# Mutating a minibinder against a Pseudidiomarina Fe-S metabolism protein

The surface covered by this binder combined a small-residue-rich face of the target's C-terminal helix with a neighbouring histidine-bearing loop. The target was an Fe-S metabolism associated domain-containing protein from Pseudidiomarina, possibly just one domain of it.

Target sequence: MVYGKLNESDLLALQTAAQAQPQRLKFVIAQAANLPAFADALRVPANEVHGCEAQVWLVCSWQQKQMQLQLDSASRVVKGLLALIYQALHGATPAQVNAFDLDALLAALGLQDMVSVSRRNGLRAVVAAIQAQAMTS

Starting binder, 77 residues: DPDLDDRSLYQRVREVFRAEGIDASRSEIYMLMNIVRLRARAARAAGDGDPEKVASPENLEKIAEFLLRKGYVRLAQ

Predicted structure:
């Protein structure tokens, strides 16, 4: 539940891939390949998440009660971290989006100590914005 | 694209957090501001584009309470 739509098997596969890469940074950067291409037309100020050290763009919507995410960053490391969020939340139900715990996911992958305070704050801002789309008014 | 500049929205969000008894950092204020901006974009795309309604005191309070409930912000000691 706290890993969004990632089930036990999905999480184990990610953990195995992370453990297979002694340089955690390389594991993170490799995850960027799991983000679909981000349309150049969407790289506009209106889609920017403010307060992040690196540029981050976020577009989210619902299709058939499933979260639809488009994410990008100018930073390769941040883009890799966004790809982990994408895998957890793209296609997730409102309940899965609401229950998602970024810190739990990072800890499960052994990444909690490698993400700077600035990057963690930026990722928290992205996740909070996504989760706000699932909040009841 | 609020009609308000970033400084004005920042101050309004800070005051809402303070009034709710929430001790918010600068990054947490930006967190609420980001939510407002995304909602304003969604409202504009739907043809209902009054950013002041999205940033009304009532909506800012609801978002602040959401952030508190989710553990993104904490009550002041």
């Amino acid at each position: 539940m706290v890993y969004g739509k990632l089930n036990e098997s999905d999480l184990l596969a990610l953990q195995t891939a992370a453990q297979a890469q002694p340089q955690r940074l390389k594991f993170v950067i490799a995850q960027a390949a799991n983000l679909p291409a981000f349309a150049d037309a969407l790289r506009v100020p209106a889609n920017e998440v403010h307060g992040c050290e690196a540029q981050v763009w976020l577009v989210c919507s619902w299709q058939q009660k499933q979260m639809q995410l488009q994410l990008d960053s100018a930073s390769r490391v941040v883009k890799g971290l966004l790809a982990l969020i994408y895998q957890a939340l793209h296609g997730a139900t409102p309940a899965q989006v609401n229950a998602f715990d970024l810190d739990a996911l990072l800890a499960a992958l052994g990444l909690q100590d490698m993400v700077s305070v600035s990057r963690r704050n930026g990722l928290r801002a992205v996740v909070a914005a996504i989760q706000a789309q699932a909040m009841t008014s | 694209d609020p009609d308000l500049d970033d400084r004005s929205l920042y101050q309004r969000v800070r005051e809402v957090f303070r009034a709710e008894g929430i001790d918010a950092s600068r990054s947490e204020i930006y967190m609420l501001m980001n939510i407002v901006r995304l909602r304003a974009r969604a409202a504009r795309a739907a043809g209902d584009g009054d950013p002041e309604k999205v940033a009304s005191p009532e909506n800012l309070e609801k978002i602040a309470e959401f952030l508190l409930r989710k553990g993104y912000v904490r009550l002041a000691q």

The binder's second helix lay against the target's Val49 to Gly51 loop and its helix around Ala128. The binder's fourth helix and following loop reached the target's Asn98, Gln131 and Met135. All structures and binding effects here were computational predictions, not measurements.

## 1. Binder positions 38, 41 and 62

The first mutant had valine in place of Leu38, glutamine in place of Arg41 and arginine in place of Lys62. The predicted result was an improvement on the start, making it the current lead.

Lys62 had only grazed the target's Met135, whereas the longer arginine packed against Met135 and Ser137 and hydrogen-bonded to the Ser137 backbone. Position 38 traded the target's Ala129 for Gln133, while position 41 stayed peripheral. The binder's Arg39 lost its packing on Met135. Arginine's reach plausibly helped, but no mutation was isolated.

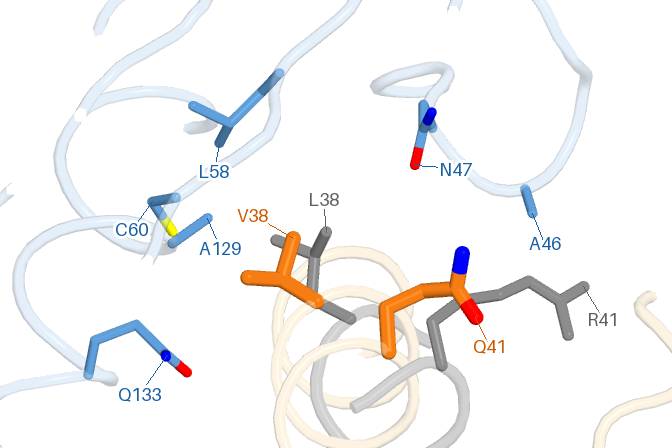
Valine in place of Leu38 and glutamine in place of Arg41 near the target's Asn47, Ala129 and Gln133, with old side chains gray, new ones orange and target residues blue. Dashes in these pictures mark polar contacts in a single prediction; the discussion ignores those that don't recur across predictions.

## 2. Binder positions 31, 66 and 70

With glutamate in place of Met31, arginine in place of Phe66 and glycine in place of Lys70, predicted binding appeared greatly diminished.

The model could not place this mutant reliably. In the current lead, Met31 had covered the target's Arg124, Ala125 and Ala128, Phe66 its Gln131, Ala132 and Met135, and Lys70 had hydrogen-bonded to its Asn98 backbone. Putting charges on largely nonpolar patches was probably costly.

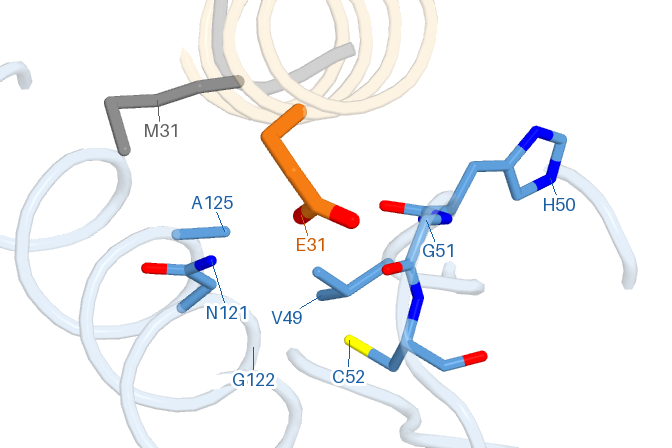
Glutamate in place of Met31, laid onto the earlier pose, near the target's His50, Asn121 and Ala125.

## 3. Binder positions 31, 34 and 72

Following the introduction of glutamine in place of Met31, tyrosine in place of Asn34 and valine in place of Tyr72, the modelled complex showed severely impaired binding.

The pose shifted. Gln31 swapped methionine's packing for backbone hydrogen bonds to the target's His50 and Ala125. Tyr34 reached the target's Ala46, Asn47, Leu58 and Ala129, giving up asparagine's bond to the His50 backbone. Val72 lost tyrosine's bond to the target's Gln131 and most of its packing. The new contacts apparently could not replace the old fit.

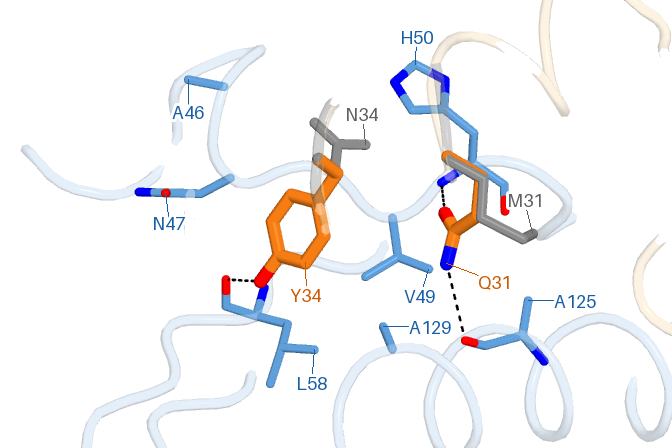
Tyrosine in place of Asn34 and glutamine in place of Met31 near the target's His50, Leu58 and Ala125, with the old binder laid onto the new pose.

## 4. Binder positions 42, 62 and 67

With proline in place of Ala42, lysine in place of Arg62 and alanine in place of Leu67, the binder was predicted to hold the target far more loosely.

Lysine lost arginine's hold on the target's Met135 and Ser137, and the binder's Tyr30 stopped packing on the target's His50 and Gly51. Positions 42 and 67 had hardly met the target, so any harm there may have been structural: proline disrupts helices, and trimming leucine can leave a cavity.

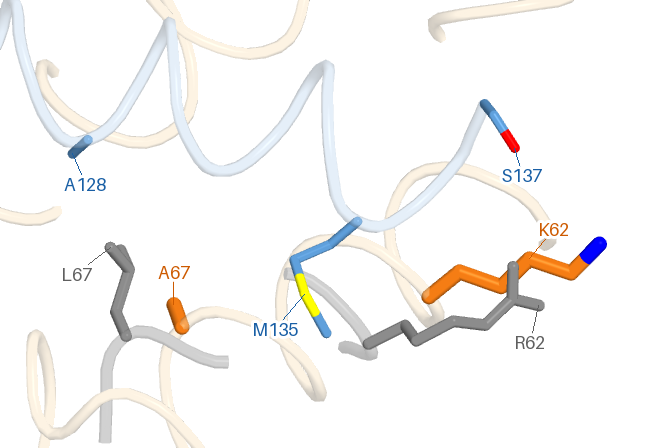
Lysine in place of Arg62 and alanine in place of Leu67, with the target's Ala128, Met135 and Ser137.

## 5. Binder position 27

Once glutamate was introduced in place of Ser27, the predicted interaction persisted essentially unaltered.

Both side chains merely brushed the target's Asn121, suggesting an edge position with room for a charge. The mutation was not kept.

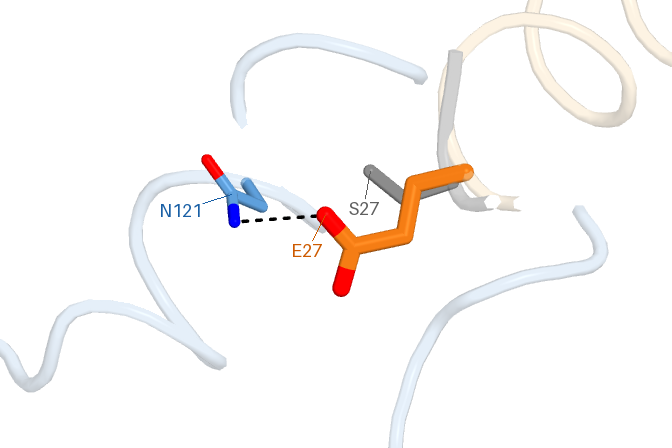
Glutamate in place of Ser27 beside the target's Asn121.

## 6. Binder positions 31, 39 and 62

By the model's reckoning, the mutant with serine in place of Met31, leucine in place of Arg39 and methionine in place of Arg62 was a much weaker binder than the current lead.

Serine was seemingly too short to cover the target's Ala125 and Ala128. Leu39 packed on the target's Gln133 but lost arginine's bond to the Ala132 backbone. Met62 made only glancing contact and could not reproduce the bond to the target's Ser137.

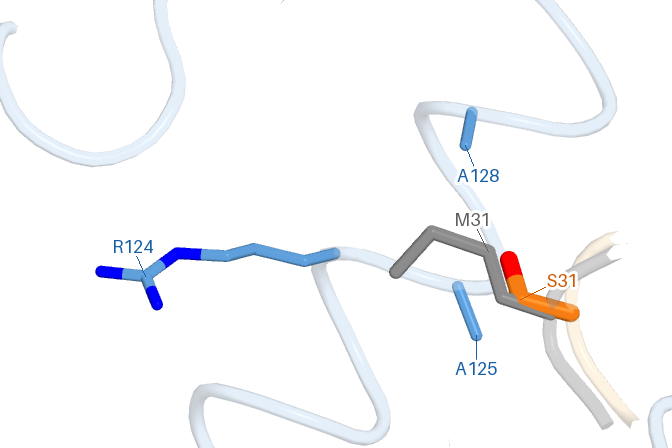
Serine in place of Met31 opposite the target's Arg124, Ala125 and Ala128.

## 7. Binder position 70

For tyrosine in place of Lys70, the prediction was a major setback.

Lysine had hydrogen-bonded to the backbone of the target's Asn98, while tyrosine only skimmed Asn98 and Gln131. As a lone mutation, this was good evidence that the site suited a flexible, charged donor better than a rigid ring.

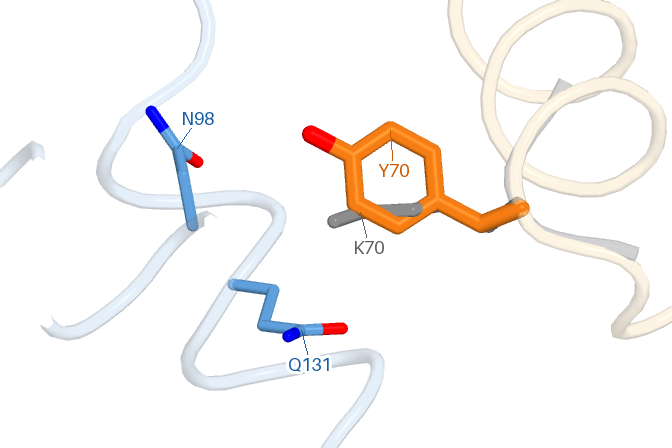
Tyrosine in place of Lys70 near the target's Asn98 and Gln131.

## 8. Binder position 42

In the presence of leucine in place of Ala42, modelled binding appeared diminished.

Alanine had scarcely reached the target's Gln133, and leucine packed against both Ser61 and Gln133. That added contact did not explain the decline, though a greasy side chain may have sat poorly between polar neighbours.

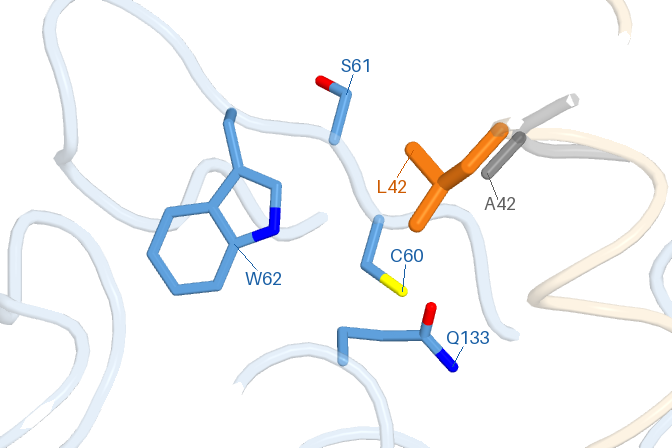
Leucine in place of Ala42 near the target's Ser61, Trp62 and Gln133.

## 9. Binder positions 6, 35 and 39

With glutamate in place of Asp6, valine in place of Ile35 and glutamine in place of Arg39, the complex showed improved predicted binding. This mutant became the current lead.

Glutamate, one carbon longer, turned a faint contact with the target's His50 into a hydrogen bond. Val35 kept the target's Ala132 but released Ala128 and Ala129, and Gln39 gave up the bond to the Ala132 backbone. The new His50 bond or a less crowded fit may have outweighed those losses.

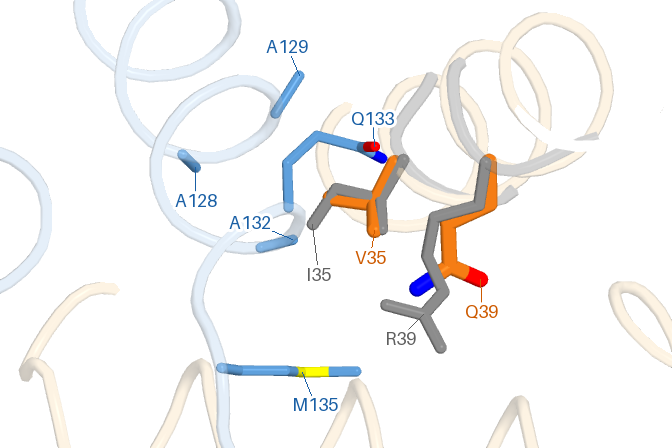
Valine in place of Ile35 and glutamine in place of Arg39 along the target's Ala128, Ala132 and Met135.

## 10. Binder positions 35, 37 and 62

Given phenylalanine in place of Val35, valine in place of Arg37 and glutamine in place of Arg62, the binder was expected to bind far more loosely.

No dependable pose emerged. Val35 had sat directly against the target's Ala132, where a ring probably lacked room. The mutant also removed the arginines that had packed on the target's His50 and on Met135 and Ser137, so the cause stayed unresolved.

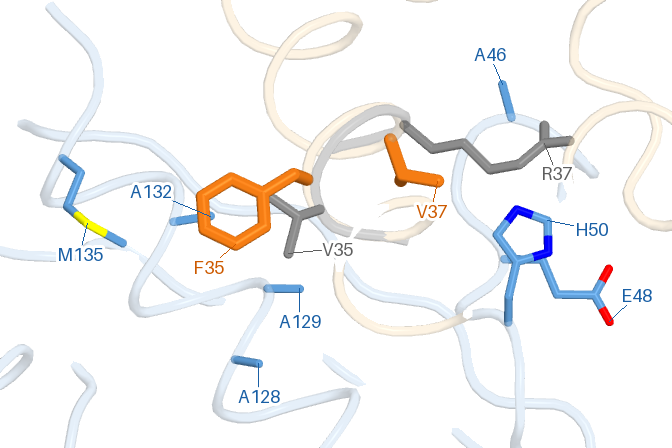
Phenylalanine in place of Val35 and valine in place of Arg37, with the target's His50, Ala128 and Ala132.

## 11. Binder positions 30, 41 and 72

Once arginine was introduced in place of Tyr30, glycine in place of Gln41 and phenylalanine in place of Tyr72, the predicted interaction weakened sharply.

Arg30 lost most of tyrosine's packing on the target's His50 and Gly51, and the binder's Glu6 lost its His50 bond. Phe72 still packed on the target's Arg124 and Ala128 but lacked the hydroxyl to bond with Gln131. Gly41 dropped a light contact and may have loosened the helix.

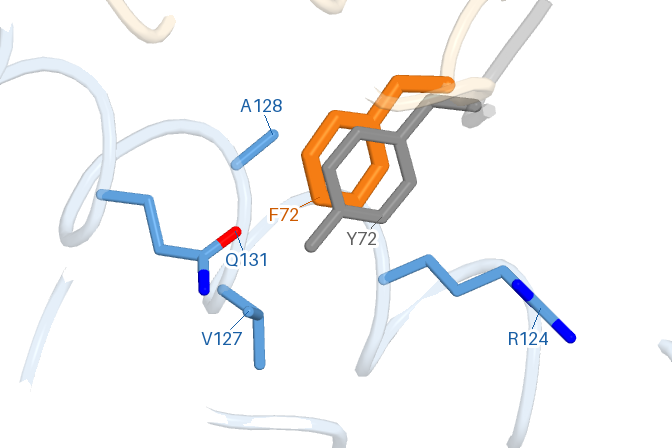
Phenylalanine in place of Tyr72 against the target's Arg124, Ala128 and Gln131.

## 12. Binder positions 1, 35 and 38

By the model's reckoning, glutamine in place of Asp1, isoleucine in place of Val35 and leucine in place of Val38 made a weaker binder than the current lead.

Position 1 stayed clear of the target, and the other mutations restored starting residues. Ile35 regained the target's Ala128 and Ala129. Leu38 kept the target's Leu58 and Ala129, which Val38 had been contacting in this lead, but lost Gln133. The binder's Glu6 bond also disappeared. The smaller valines perhaps let the helix seat better.

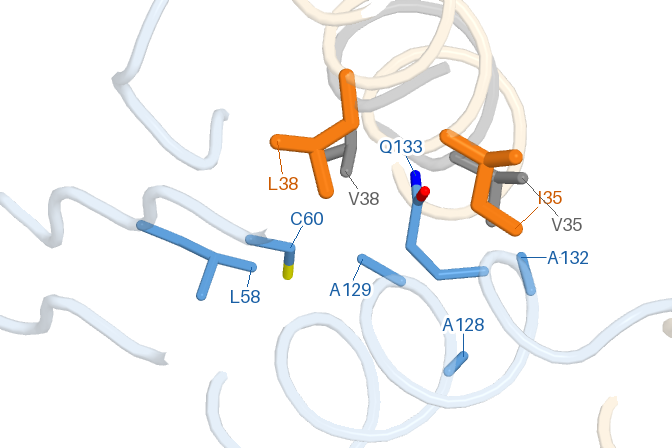
Leucine in place of Val38 and isoleucine in place of Val35 facing the target's Leu58, Ala129, Ala132 and Gln133.

## 13. Binder positions 20, 34 and 38

For arginine in place of Glu20, histidine in place of Asn34 and leucine in place of Val38, the computed verdict was a large setback.

Position 20 lay outside the interface. His34 retained the target's Val49 but lost the His50 backbone bond, and Leu38 exchanged the target's Leu58 and Gln133 for Cys60. The binder's Glu6, Tyr30 and Met31 also shed contacts, which new bonds from its Lys70 and Gly71 apparently did not offset. Asparagine's compact amide seemed hard to replace.

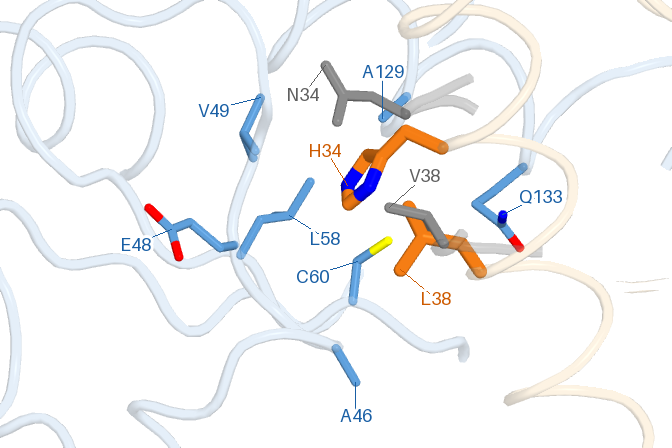
Histidine in place of Asn34 and leucine in place of Val38 near the target's Val49, Leu58, Cys60 and Ala129.

## 14. Binder position 73

With isoleucine in place of Val73, predicted binding appeared diminished.

Neither loop residue made lasting contact with the target, yet the binder's Glu6 lost the target's His50 and its Val38 lost Ala129. The effect was presumably indirect, and the contacts did not show how it arose.

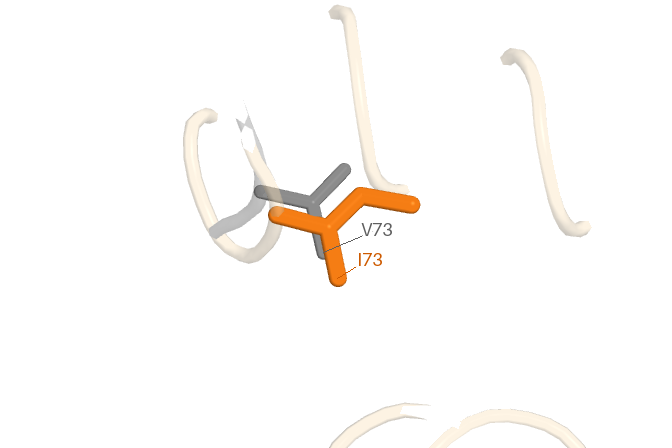
Isoleucine in place of Val73, with no target residue close enough to draw.

## 15. Binder position 1

Following the introduction of asparagine in place of Asp1, the complex showed essentially unchanged predicted binding.

Neither residue engaged the target, so this terminal charge seemed unimportant. The current lead stayed.

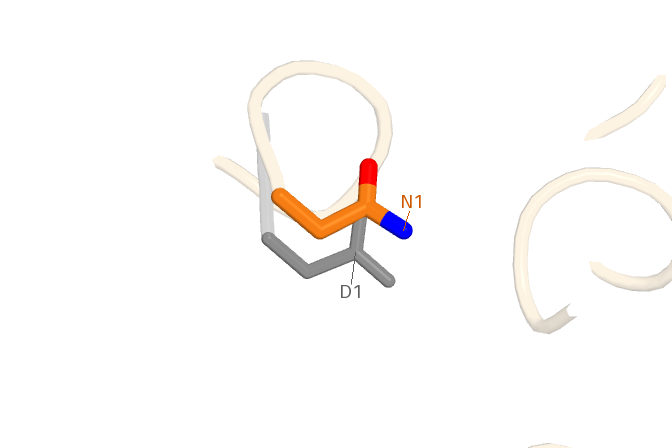
Asparagine in place of Asp1, with no target residue near enough to show.

## 16. Binder position 37

With tyrosine in place of Arg37, the binder was predicted to hold the target more tightly, and this became the current lead.

Both residues packed on the target's His50, but an uncharged aromatic ring may have suited the imidazole better. Elsewhere, the binder's Ser27 settled onto the target's Asn121, and its Gln41 gained hydrogen bonds to the target's Asn47 and Leu58 backbone. This single mutation seemed to improve the seating along the helix.

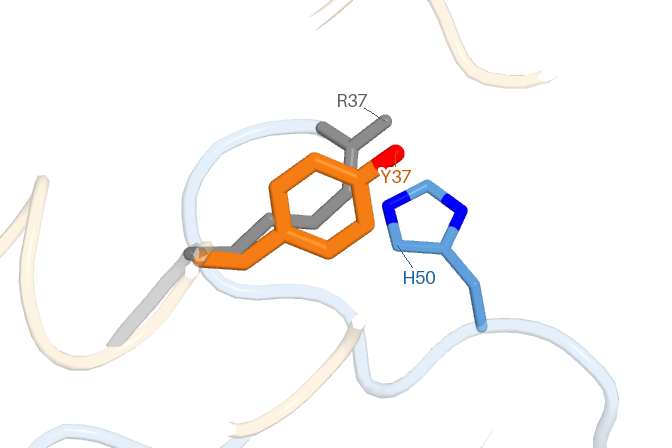
Tyrosine in place of Arg37 against the target's His50.

## 17. Binder position 37

Once glutamine was introduced in place of Tyr37, the modelled interaction weakened.

Glutamine left the target's His50 to pack on Ala46 and bond with the Ala46 and Glu48 backbones. The binder's Ser27 lost the target's Asn121, and its Val38 lost Leu58 and Ala129. Covering His50 apparently mattered more here than adding hydrogen bonds.

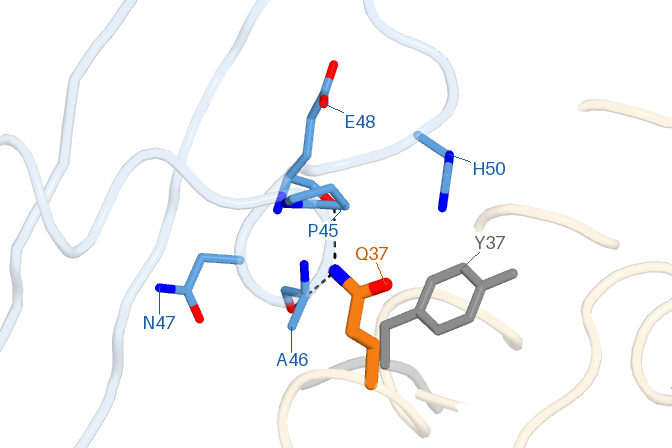
Glutamine in place of Tyr37 near the target's Ala46, Glu48 and His50.

## 18. Binder positions 41, 42 and 66

By the model's reckoning, the mutant with arginine in place of Gln41, leucine in place of Ala42 and methionine in place of Phe66 bound more weakly than the current lead.

Arg41 kept a bond to the target's Asn47 but lost glutamine's Val59 packing and backbone bonds to Leu58 and Cys60. An amide, which both donates and accepts, likely suited that strand better. Met66 lost phenylalanine's contact with the target's Gln131. Leu42, already unfavorable alone, again met the target's Ser61 and Gln133.

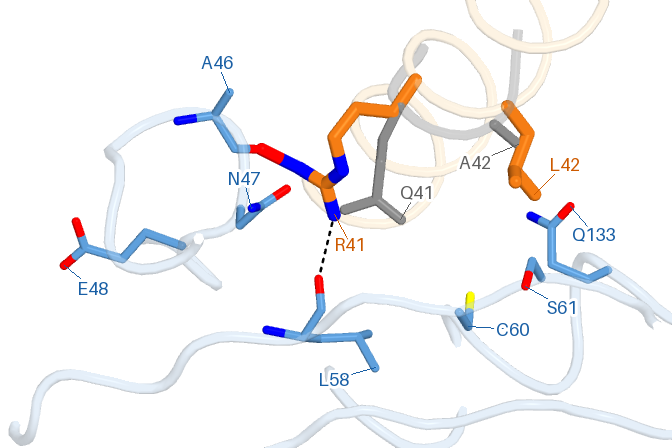
Arginine in place of Gln41 and leucine in place of Ala42 near the target's Asn47, Leu58, Ser61 and Gln133.

## The best design and what the target wanted

Mutant 16 was the best overall, with a confidently modelled interface and far better predicted binding than the start. It carried the mutations from mutants 1, 9 and 16.

Final sequence: DPDLDERSLYQRVREVFRAEGIDASRSEIYMLMNVVYVQAQAARAAGDGDPEKVASPENLERIAEFLLRKGYVRLAQ

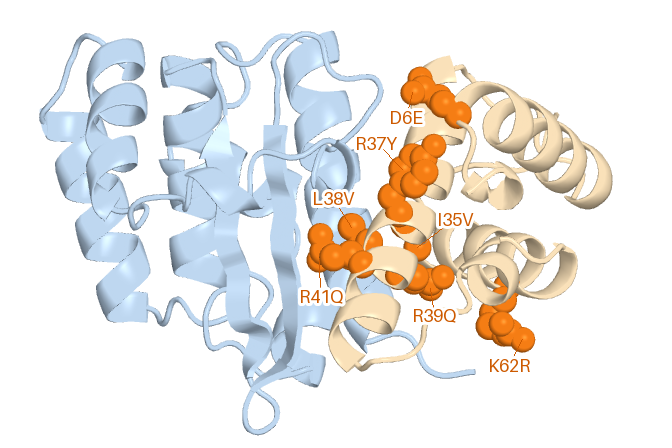
The final complex, with the target pale blue, the binder pale orange and side chains that differ from the start as orange spheres.

Around the target's His50, the predictions favored tyrosines at binder positions 30 and 37, with Glu6 reaching the histidine and Asn34 bonding to its backbone. Against the target's alanine-rich helix, they favored nonpolar side chains of the right size: Met31, Phe66 and compact valines at 35 and 38.

At the margins, they favored well-placed polar groups: binder Gln41 for the target's Asn47 and adjacent strand, Arg62 for Met135 and Ser137, Lys70 for Asn98, and Tyr72 for Gln131. Support was firmest for Tyr37, Lys70 and Ala42, where single mutations were compared; most other preferences were inferred from combinations.

The predictions argued against polar replacements for binder Met31, rings at 34, 35 or 70, leucine or proline at 42, and replacing Arg62. Extra contacts alone did not reliably improve predicted binding.